# Nanobody variants against the SP-beta YorD domain-containing protein

Target, the bacteriophage SP-beta YorD domain-containing protein from *Schleiferilactobacillus harbinensis* (possibly one domain of it): MAETDTYKQVFMTYPVQQQDGNFYHIDYVPQYVPVEYPKTTDPIPSELQGKIPKYDWQTSEWIDSQIDPTTAAITALQANAALLMAQFSMIKSTLTGLQKQVASLTNPATTTTTKEA

Starting nanobody (VHH), numbered sequentially from its first residue: DVQLVESGGGSVQAGGSLRLSCAASGRTSSIRNMAWFRQAPGKEREFVVAIKLISGRPSYADSVKGRFTISVDNAKDTVYLQMNSLKPEDTAVYYCAAAEYGGYDESQYKYWGLGTQVTVSS

Predicted structure:
Amino acid sequence: MAETDTYKQVFMTYPVQQQDGNFYHIDYVPQYVPVEYPKTTDPIPSELQGKIPKYDWQTSEWIDSQIDPTTAAITALQANAALLMAQFSMIKSTLTGLQKQVASLTNPATTTTTKEA
Amino acid sequence: DVQLVESGGGSVQAGGSLRLSCAASGRTSSIRNMAWFRQAPGKEREFVVAIKLISGRPSYADSVKGRFTISVDNAKDTVYLQMNSLKPEDTAVYYCAAAEYGGYDESQYKYWGLGTQVTVSS
């Protein structure tokens, strides 16, 4: 019989705003796994919709971090753009290397060697 | 160093009501969540309701929503469970539990009472 573990959503909580603009990330673990600080299974209350929630461990509740969601969205977009620029830089380096390899293959000295084969 | 004592259990006919109490004593200032769990014979213990002690925000299992109401004494050392419109399937040992922090996951409840029997006859 296949094991049919159920999974539960957990929030990994952070005291400091992360690169995505949040104070948490979502993970899923099997039901039997204990949930320990700094993780919580508390759902984010609906009254925090449109806000940037932060888990307050002194009260054991989600609270409004009072960070402007537009500012948080801009921060996340800036982080994504930086990641994409780093990837583009790697692609440019690879392309430059390939262009040098192609230039070597069309070198007149290389062409002459191939003719002798 | 936190002790939980349940009371108010007993027998009632279907459609009846009971009120459970859970008194906390000891170092209760660190307690943030209190909850009721129940276990029927031959079944796994299940979540019934929890309350955040500072905000008073409750969270109910779907099976009891609308019939059960949790409340907290102003001192926040005692919680009550008002159980209305009781059904035979509500028959179980009801356990009070308390947690210092975290969510409603059973593993986060550090302190447990010994339980009180609730029997609902048809």
């Amino acid at each position: 019989m296949a094991e049919t573990d159920t999974y539960k959503q957990v929030f990994m909580t952070y005291p400091v705003q992360q690169q995505d603009g949040n104070f948490y990330h979502i993970d899923y673990v099997p039901q039997y796994v204990p949930v320990e600080y700094p993780k919580t299974t508390d759902p984010i209350p609906s009254e925090l919709q449109g806000k940037i929630p932060k888990y307050d461990w002194q009260t054991s509740e989600w609270i409004d971090s009072q960070i402007d969601p537009t500012t948080a969205a801009i921060t996340a977009l800036q982080a994504n753009a930086a990641l994409l620029m780093a990837q583009f830089s790697m692609i440019k380096s690879t392309l430059t290397g390939l262009q040098k390899q192609v230039a070597s293959l069309t070198n007149p000295a290389t062409t002459t060697t191939t003719k002798e084969a | 160093d936190v002790q939980l004592v349940e009371s108010g259990g007993g027998s009632v006919q279907a459609g009846g009501s009971l009120r459970l109490s859970c008194a906390a004593s000891g170092r209760t200032s660190s307690i943030r969540n209190m909850a009721w769990f129940r276990q029927a014979p031959g079944k796994e213990r299940e979540f019934v309701v929890a309350i955040k002690l500072i905000s008073g925000r409750p969270s109910y299992a779907d099976s009891v929503k609308g019939r059960f109401t949790i409340s907290v004494d102003n001192a926040k050392d005692t919680v009550y469970l008002q159980m209305n419109s009781l059904k035979p399937e509500d028959t179980a040992v009801y356990y009070c539990a308390a947690a210092e922090y975290g969510g409603y996951d059973e593993s986060q409840y550090k302190y447990w009472g010994l339980g009180t029997q609730v029997t609902v006859s048809s």

Every structure and every binding effect on this page was computed by a model, and none of it is a laboratory result.

## Lys52, Tyr101 and Arg32

The first variant combined two changes, Lys52→Arg in CDR2 and Tyr101→Ala in CDR3. In the starting design, the binder's Lys52 formed a salt bridge with the target's Asp42, hydrogen-bonded to the backbone of Ser60 and packed against Glu61. The binder's Tyr101 lay against two aromatic target residues, Tyr37 and Trp57. The variant came out behind in the prediction, so the starting design remained the incumbent. Neither new side chain was given a clear position, and the pair cannot show which change mattered. Losing the aromatic ring at 101 may have contributed, since alanine offers little surface to Tyr37 and Trp57.

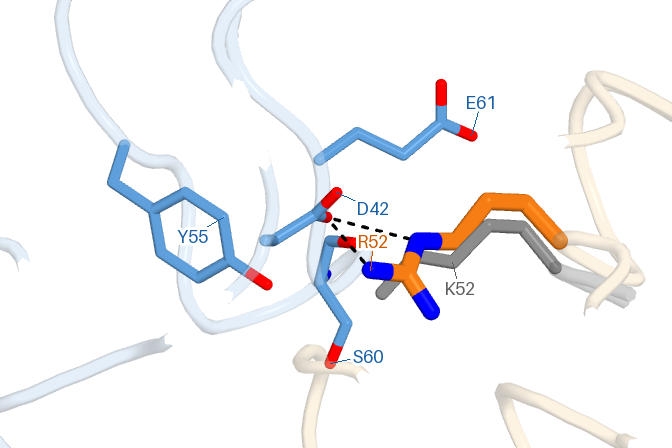
Close-up of Lys52→Arg near the target's Asp42, Tyr55, Ser60 and Glu61, with the old side chain in gray, the new one in orange and the target's residues in blue. Here and below, any dashes link polar atoms that lie close in one sampled model; the text follows the consensus of the predictions, so the two can differ.

The next variant carried a single change in CDR1, Arg32→Lys. Arg32 hydrogen-bonded to the backbone of the target's Gln58 and packed against Thr59 and Ser60. Predicted affinity stayed about level, and the incumbent was kept. The new lysine still lay against Ser60 but lost the other contacts, and the backbone hydrogen bond from the binder's Gly102 to the target's Tyr55 disappeared as well. Contact with Ser60 may be most of what this position needs to supply.

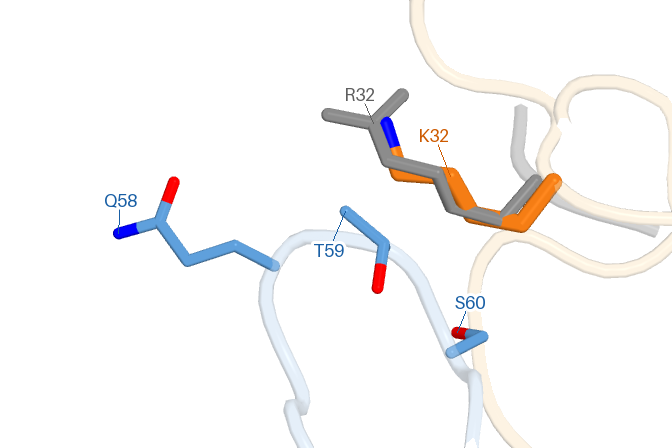
Close-up of Arg32→Lys near the target's Gln58, Thr59 and Ser60.

## The CDR3 loop and Lys52 alone

Two CDR3 changes came together in the following variant: Gly102→Val and Gln108→Ile. Gly102 used its own backbone to hydrogen-bond with the target's Tyr55 and Ser60. Gln108 packed against Val35, and its side chain hydrogen-bonded to the backbone of Lys39. The variant came out behind in the prediction and was not carried forward. No clear placement was predicted for either new residue. Isoleucine's side chain cannot form hydrogen bonds, which may be part of the reason, but valine's added bulk at 102 arrived at the same time and the two effects cannot be separated.

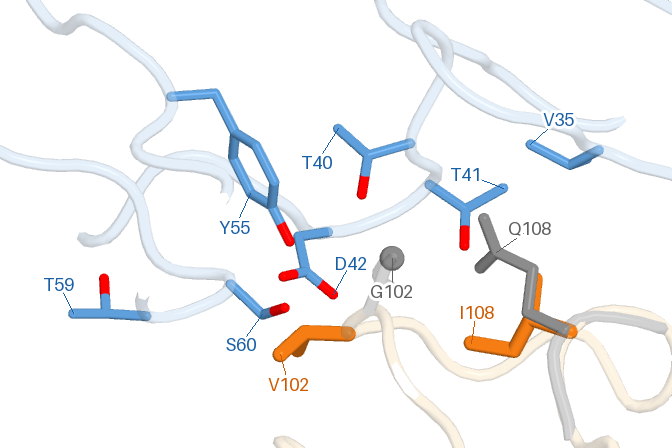
Gly102→Val and Gln108→Ile laid onto the incumbent's pose, near the target's Val35, Thr40, Thr41, Asp42, Tyr55, Thr59 and Ser60.

Another CDR3 pair was Gly103→His with Ser107→Asp. Gly103 made a backbone hydrogen bond to the target's Thr40. Ser107 packed against Pro34, while its side chain hydrogen-bonded to the backbone of Val35. Predicted affinity decreased, and the incumbent stayed in place. The model did not settle on a position for the histidine or the aspartate, so the contacts do not explain the result. One change added bulk and the other a negative charge, and either could be responsible.

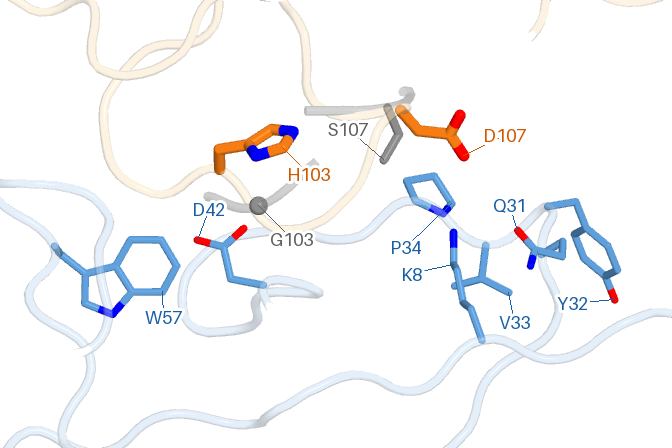
Gly103→His and Ser107→Asp laid onto the incumbent's pose, near the target's Gln31, Tyr32, Val33, Pro34, Asp42 and Trp57, with Lys8 also drawn.

Lys52→Arg then appeared on its own. As before, the lysine it replaced bridged to the target's Asp42, hydrogen-bonded to the backbone of Ser60 and packed against Glu61. This variant also came out behind in the prediction, and the incumbent did not change. Arginine keeps the positive charge, so charge alone does not appear to be enough here. Its larger side chain may fit this site less well, although without a clear predicted position that remains a guess.

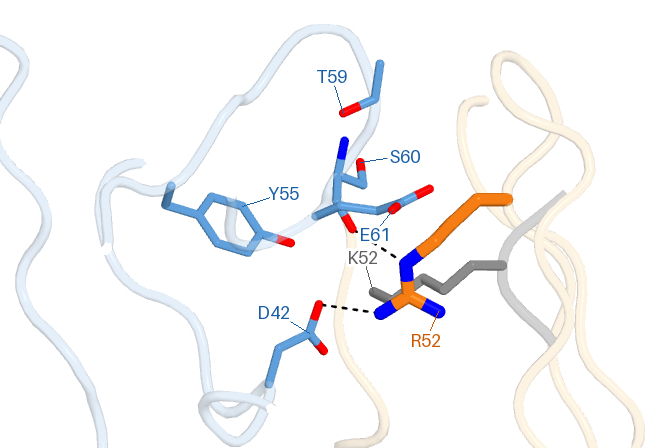
Close-up of Lys52→Arg on its own, near the target's Asp42, Tyr55, Thr59, Ser60 and Glu61.

## Position 104 and its neighbors

The next variant joined Ile31→Leu in CDR1 to Tyr104→Ile in CDR3. Ile31 had no steady contact with the target. Tyr104 made a backbone hydrogen bond to the target's Thr41 and packed against Pro43. Predicted affinity increased by a large margin, and both changes were carried into a new incumbent.

Leu31 still had no steady target contact, while Ile104 kept both of the contacts made by the tyrosine. Elsewhere, the binder's Asn33 and Lys52 gained hydrogen bonds to Ser60, and Gln108 gained one to the backbone of Thr41. In exchange, Ile54 no longer packed against Thr59, Tyr101 left Tyr37 but kept Trp57, and Gly102 lost its backbone bond to Tyr55. A compact, nonpolar isoleucine plausibly suits Pro43, but the two changes were never separated, so neither can be given the credit.

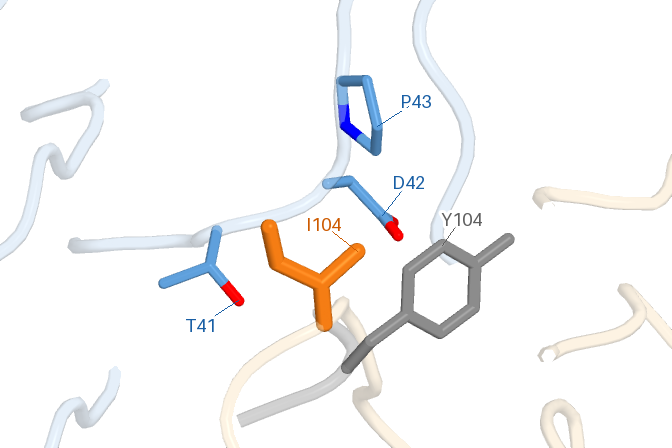
Close-up of Tyr104→Ile near the target's Thr41, Asp42 and Pro43.

On this new incumbent, Arg32→His was paired with Gly103→Asn. Arg32 hydrogen-bonded to the backbone of the target's Gln58 and packed against Ser60, while Gly103 now had only slight contact with Thr41 and Asp42. The variant came out far behind in the prediction and was set aside. Neither replacement had a clear predicted position, so the contacts offer no explanation and the blame cannot be divided.

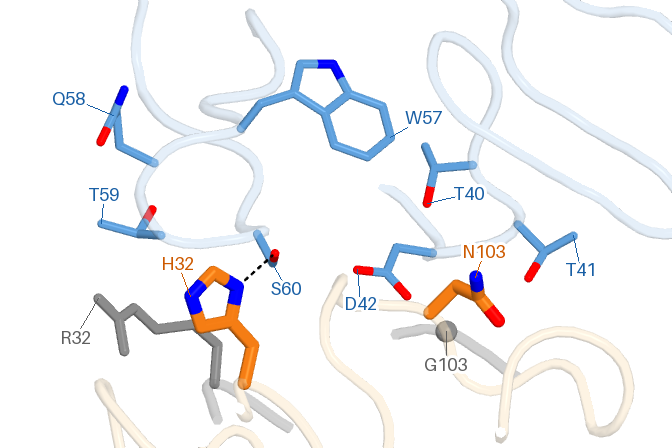
Close-up of Arg32→His and Gly103→Asn near the target's Thr40, Thr41, Asp42, Trp57, Gln58, Thr59 and Ser60.

## Trp57 and Glu61

Tyr101→Gly was a single change in CDR3, at the residue that packed against the target's Trp57. Predicted affinity decreased sharply, and the incumbent was retained. Gly101 lost Trp57 and came only marginally near Ser60. Asn33 and Lys52 also lost their hydrogen bonds to Ser60. Three contacts appeared in return: Ile54 against Thr59, a backbone hydrogen bond from Ser55 to Glu61, and a hydrogen bond from Asp105 to Thr41. They did not make up the difference, probably because glycine has no side chain with which to cover the tryptophan.

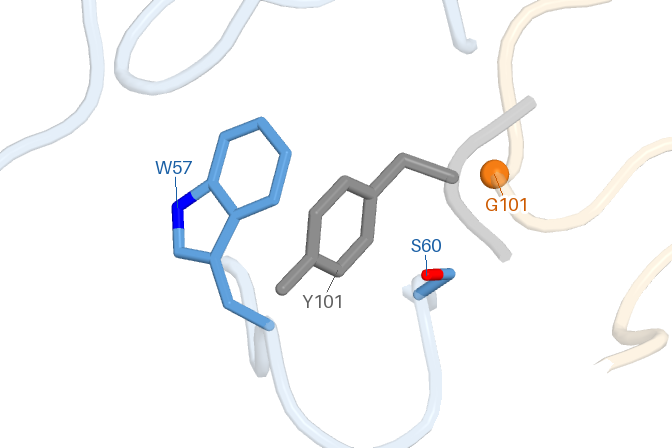
Close-up of Tyr101→Gly near the target's Trp57 and Ser60.

In CDR2, Ser55→Phe replaced a small polar residue that hydrogen-bonded to the target's Glu61. This variant landed far behind the incumbent in the prediction and was not adopted. Phe55 made only slight contact with Glu61, and the binder's Arg57 lost its salt bridge with Glu47. A large nonpolar ring is probably poor company for a charged glutamate.

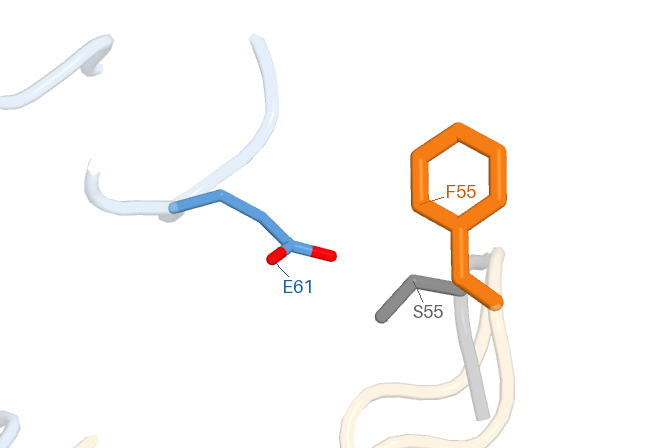
Close-up of Ser55→Phe near the target's Glu61.

## Asp105, Gln108 and Gly102

Tyr101→Leu and Asp105→Ser were introduced together in CDR3. Tyr101 covered the target's Trp57. Asp105 formed a salt bridge with Lys8, packed against Lys8, Val35 and Thr41, and made a backbone hydrogen bond to Thr41. The modelled result was a large loss of affinity, leaving the incumbent unchanged. Neither new side chain was clearly placed. Serine has no charge to pair with Lys8, a likely part of the problem, though leucine at 101 may have added to it.

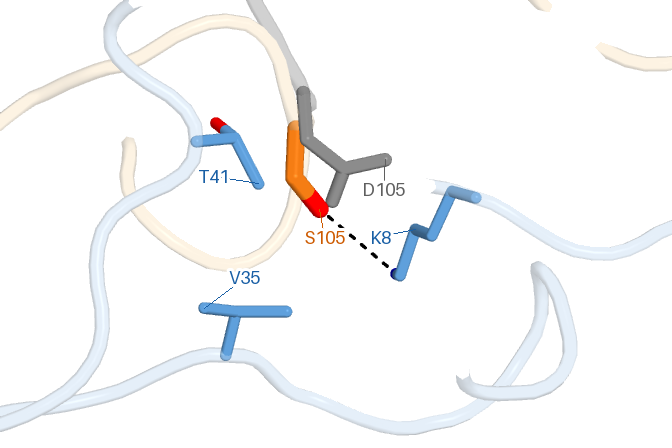
Close-up of Asp105→Ser near the target's Lys8, Val35 and Thr41.

The following variant combined Arg32→Leu in CDR1 with Gln108→His in CDR3. Arg32 held the backbone of the target's Gln58 and packed against Ser60. Gln108 packed against Val35 and Thr41 and hydrogen-bonded to both the backbone and the side chain of Thr41. Predicted affinity fell a long way, and neither change was carried forward. Both new residues lacked a clear predicted position, so this pair alone does not show where the loss arose.

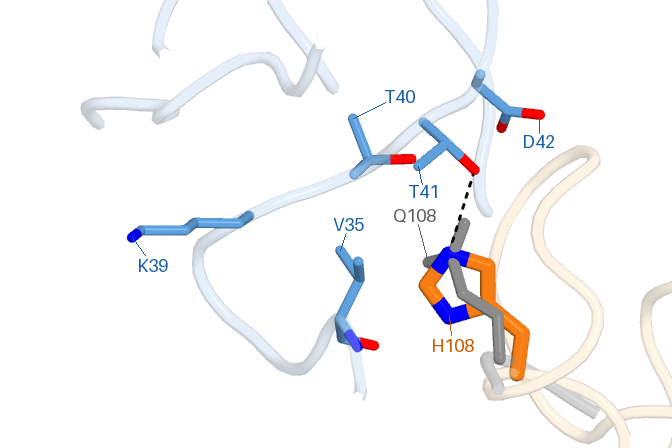
Close-up of Gln108→His near the target's Val35, Lys39, Thr40, Thr41 and Asp42.

Gly102→Asn was a single change at a CDR3 residue whose backbone hydrogen-bonded to the target's Thr40. It came out far behind in the prediction, and glycine was kept. Asn102 did find partners: it packed against Asp42 and Ser60, and its side chain hydrogen-bonded to the backbone of Ser60. Lys52 also gained a salt bridge with Glu61. However, Asn33 and Lys52 lost their hydrogen bonds to Ser60. The larger side chain may have displaced them, leaving a poorer arrangement overall.

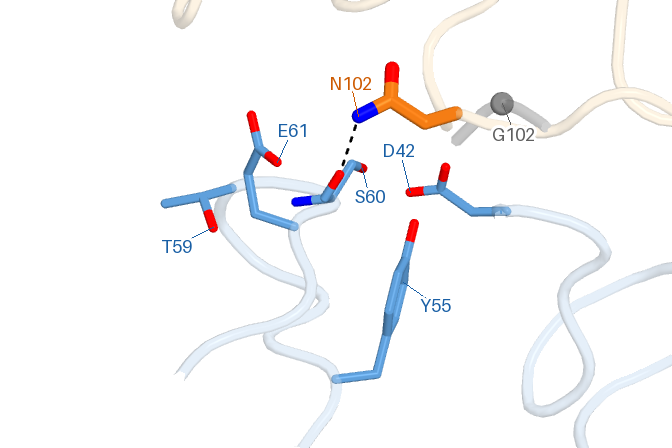
Close-up of Gly102→Asn near the target's Asp42, Tyr55, Thr59, Ser60 and Glu61.

## CDR1, CDR2 and the base of CDR3

Arg32→Leu returned in a variant that also carried Ser55→Arg. Arg32 held the backbone of the target's Gln58 and packed against Ser60, while Ser55 hydrogen-bonded to Glu61. The prediction put this variant about level with the incumbent, which was kept. Leu32 packed against Thr59 and Ser60, Arg55 made only slight contact with Glu61, and Gln108 no longer packed against Thr41. Leucine's contact with Ser60 may be enough at position 32, even without a positive charge, unless arginine at 55 masked a cost.

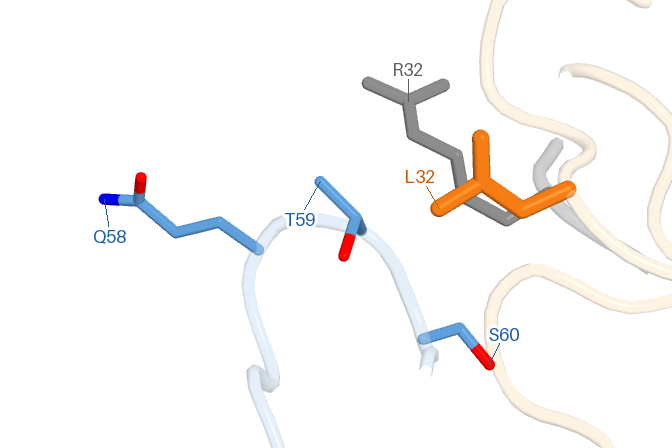
Close-up of Arg32→Leu near the target's Gln58, Thr59 and Ser60.

Ala99→Gly changed a CDR3 residue that had no steady contact with the target. This variant came out ahead in the prediction and became the incumbent. Gly99 did not touch the target steadily either, but Gln108 exchanged its packing against Thr41 for packing and a hydrogen bond with Thr40. Glycine's greater flexibility may have let the loop settle differently, though the contacts only hint at this.

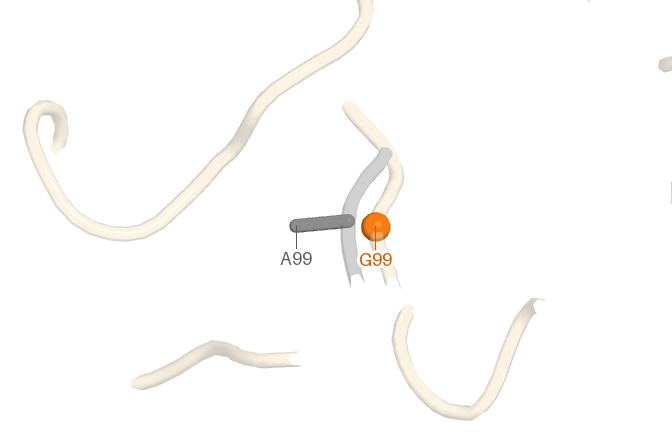
Close-up of Ala99→Gly, with no target residue close enough to be drawn.

## Ser107 and Asp105

Ser107→Gly removed a CDR3 side chain that packed against the target's Pro34 and hydrogen-bonded to the backbone of Val35. The model predicted a large drop in affinity, and serine was retained. Gly107 made only slight contact with Val35. Gln108 lost its hydrogen bond to Thr40, while Gly103 gained a backbone hydrogen bond to Asp42. Glycine has no side chain to replace the serine's contacts, the simplest reading of the loss.

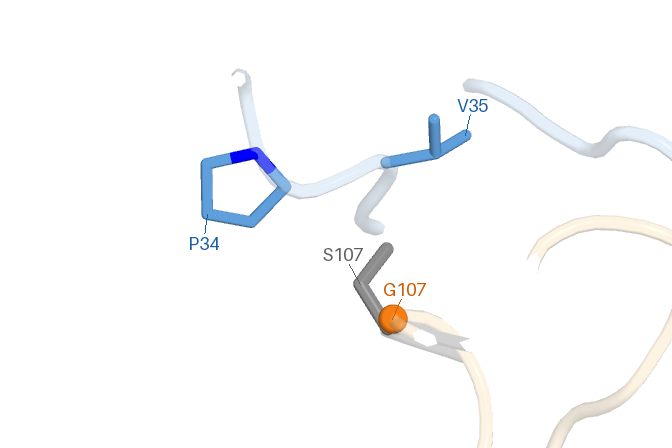
Close-up of Ser107→Gly near the target's Pro34 and Val35.

Asp105→Thr changed the residue that formed a salt bridge with the target's Lys8, packed against Lys8, Val35 and Thr41, and made a backbone hydrogen bond to Thr41. The variant came out far behind in the prediction and was not carried forward. Thr105 still packed against Lys8 and Thr41, but the salt bridge, the backbone bond and the contact with Val35 were gone. Gln108 again lost its bond to Thr40, and Gly103 gained one from its backbone to Asp42. Threonine is uncharged, so it cannot replace the aspartate's pairing with Lys8.

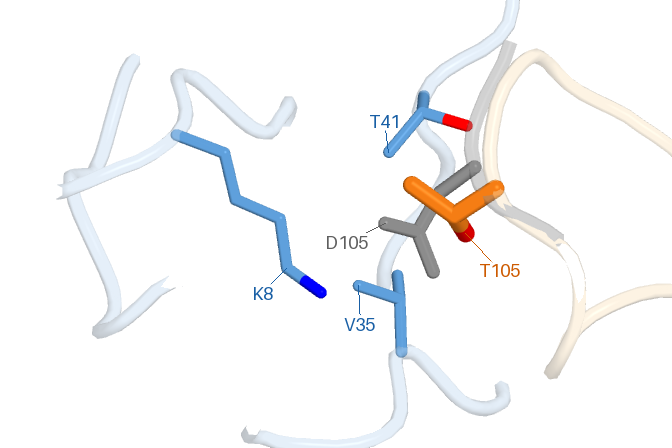
Close-up of Asp105→Thr near the target's Lys8, Val35 and Thr41.

The best design overall was therefore the incumbent carrying Ile31→Leu, Tyr104→Ile and Ala99→Gly, with a predicted affinity far above that of the starting nanobody.

Final design: DVQLVESGGGSVQAGGSLRLSCAASGRTSSLRNMAWFRQAPGKEREFVVAIKLISGRPSYADSVKGRFTISVDNAKDTVYLQMNSLKPEDTAVYYCAAGEYGGIDESQYKYWGLGTQVTVSS

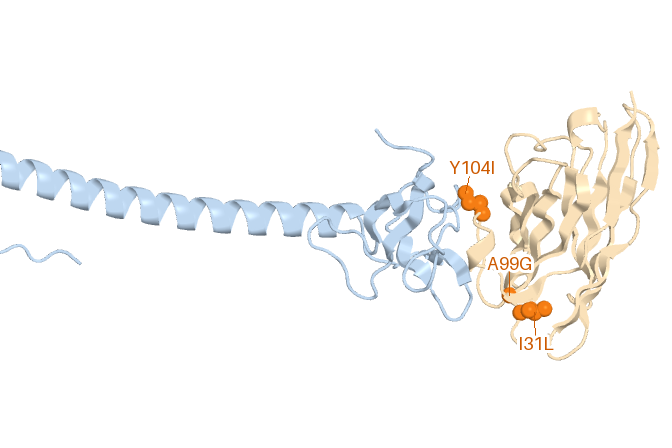
The whole final complex, with the target in pale blue, the binder in pale orange and the side chains that differ from the start shown as orange spheres.

## What this target wants from a binder

The predictions favor a CDR3 that keeps a negative charge at 105 for the target's Lys8, an aromatic side chain at 101 for Trp57, and serine at 107 for Pro34 and Val35. Single changes at each of these positions cost a great deal. Glycine is favored at 102, where asparagine alone was far worse. Glutamine looks valuable at 108, but its replacements were only seen alongside other changes, as were those of Gly103.

In CDR2, lysine is preferred to arginine at 52, despite their shared charge. Position 55 is best kept free of a large nonpolar group. Arg57, which was never varied, pairs with Glu47 and Glu61 in the final model.

Position 32 appears more forgiving, provided that the side chain still packs against Ser60. Isoleucine at 104 is compatible with Pro43, though its benefit was not separated from that of Leu31. Finally, Ala99→Gly suggests that residues without target contacts deserve attention too.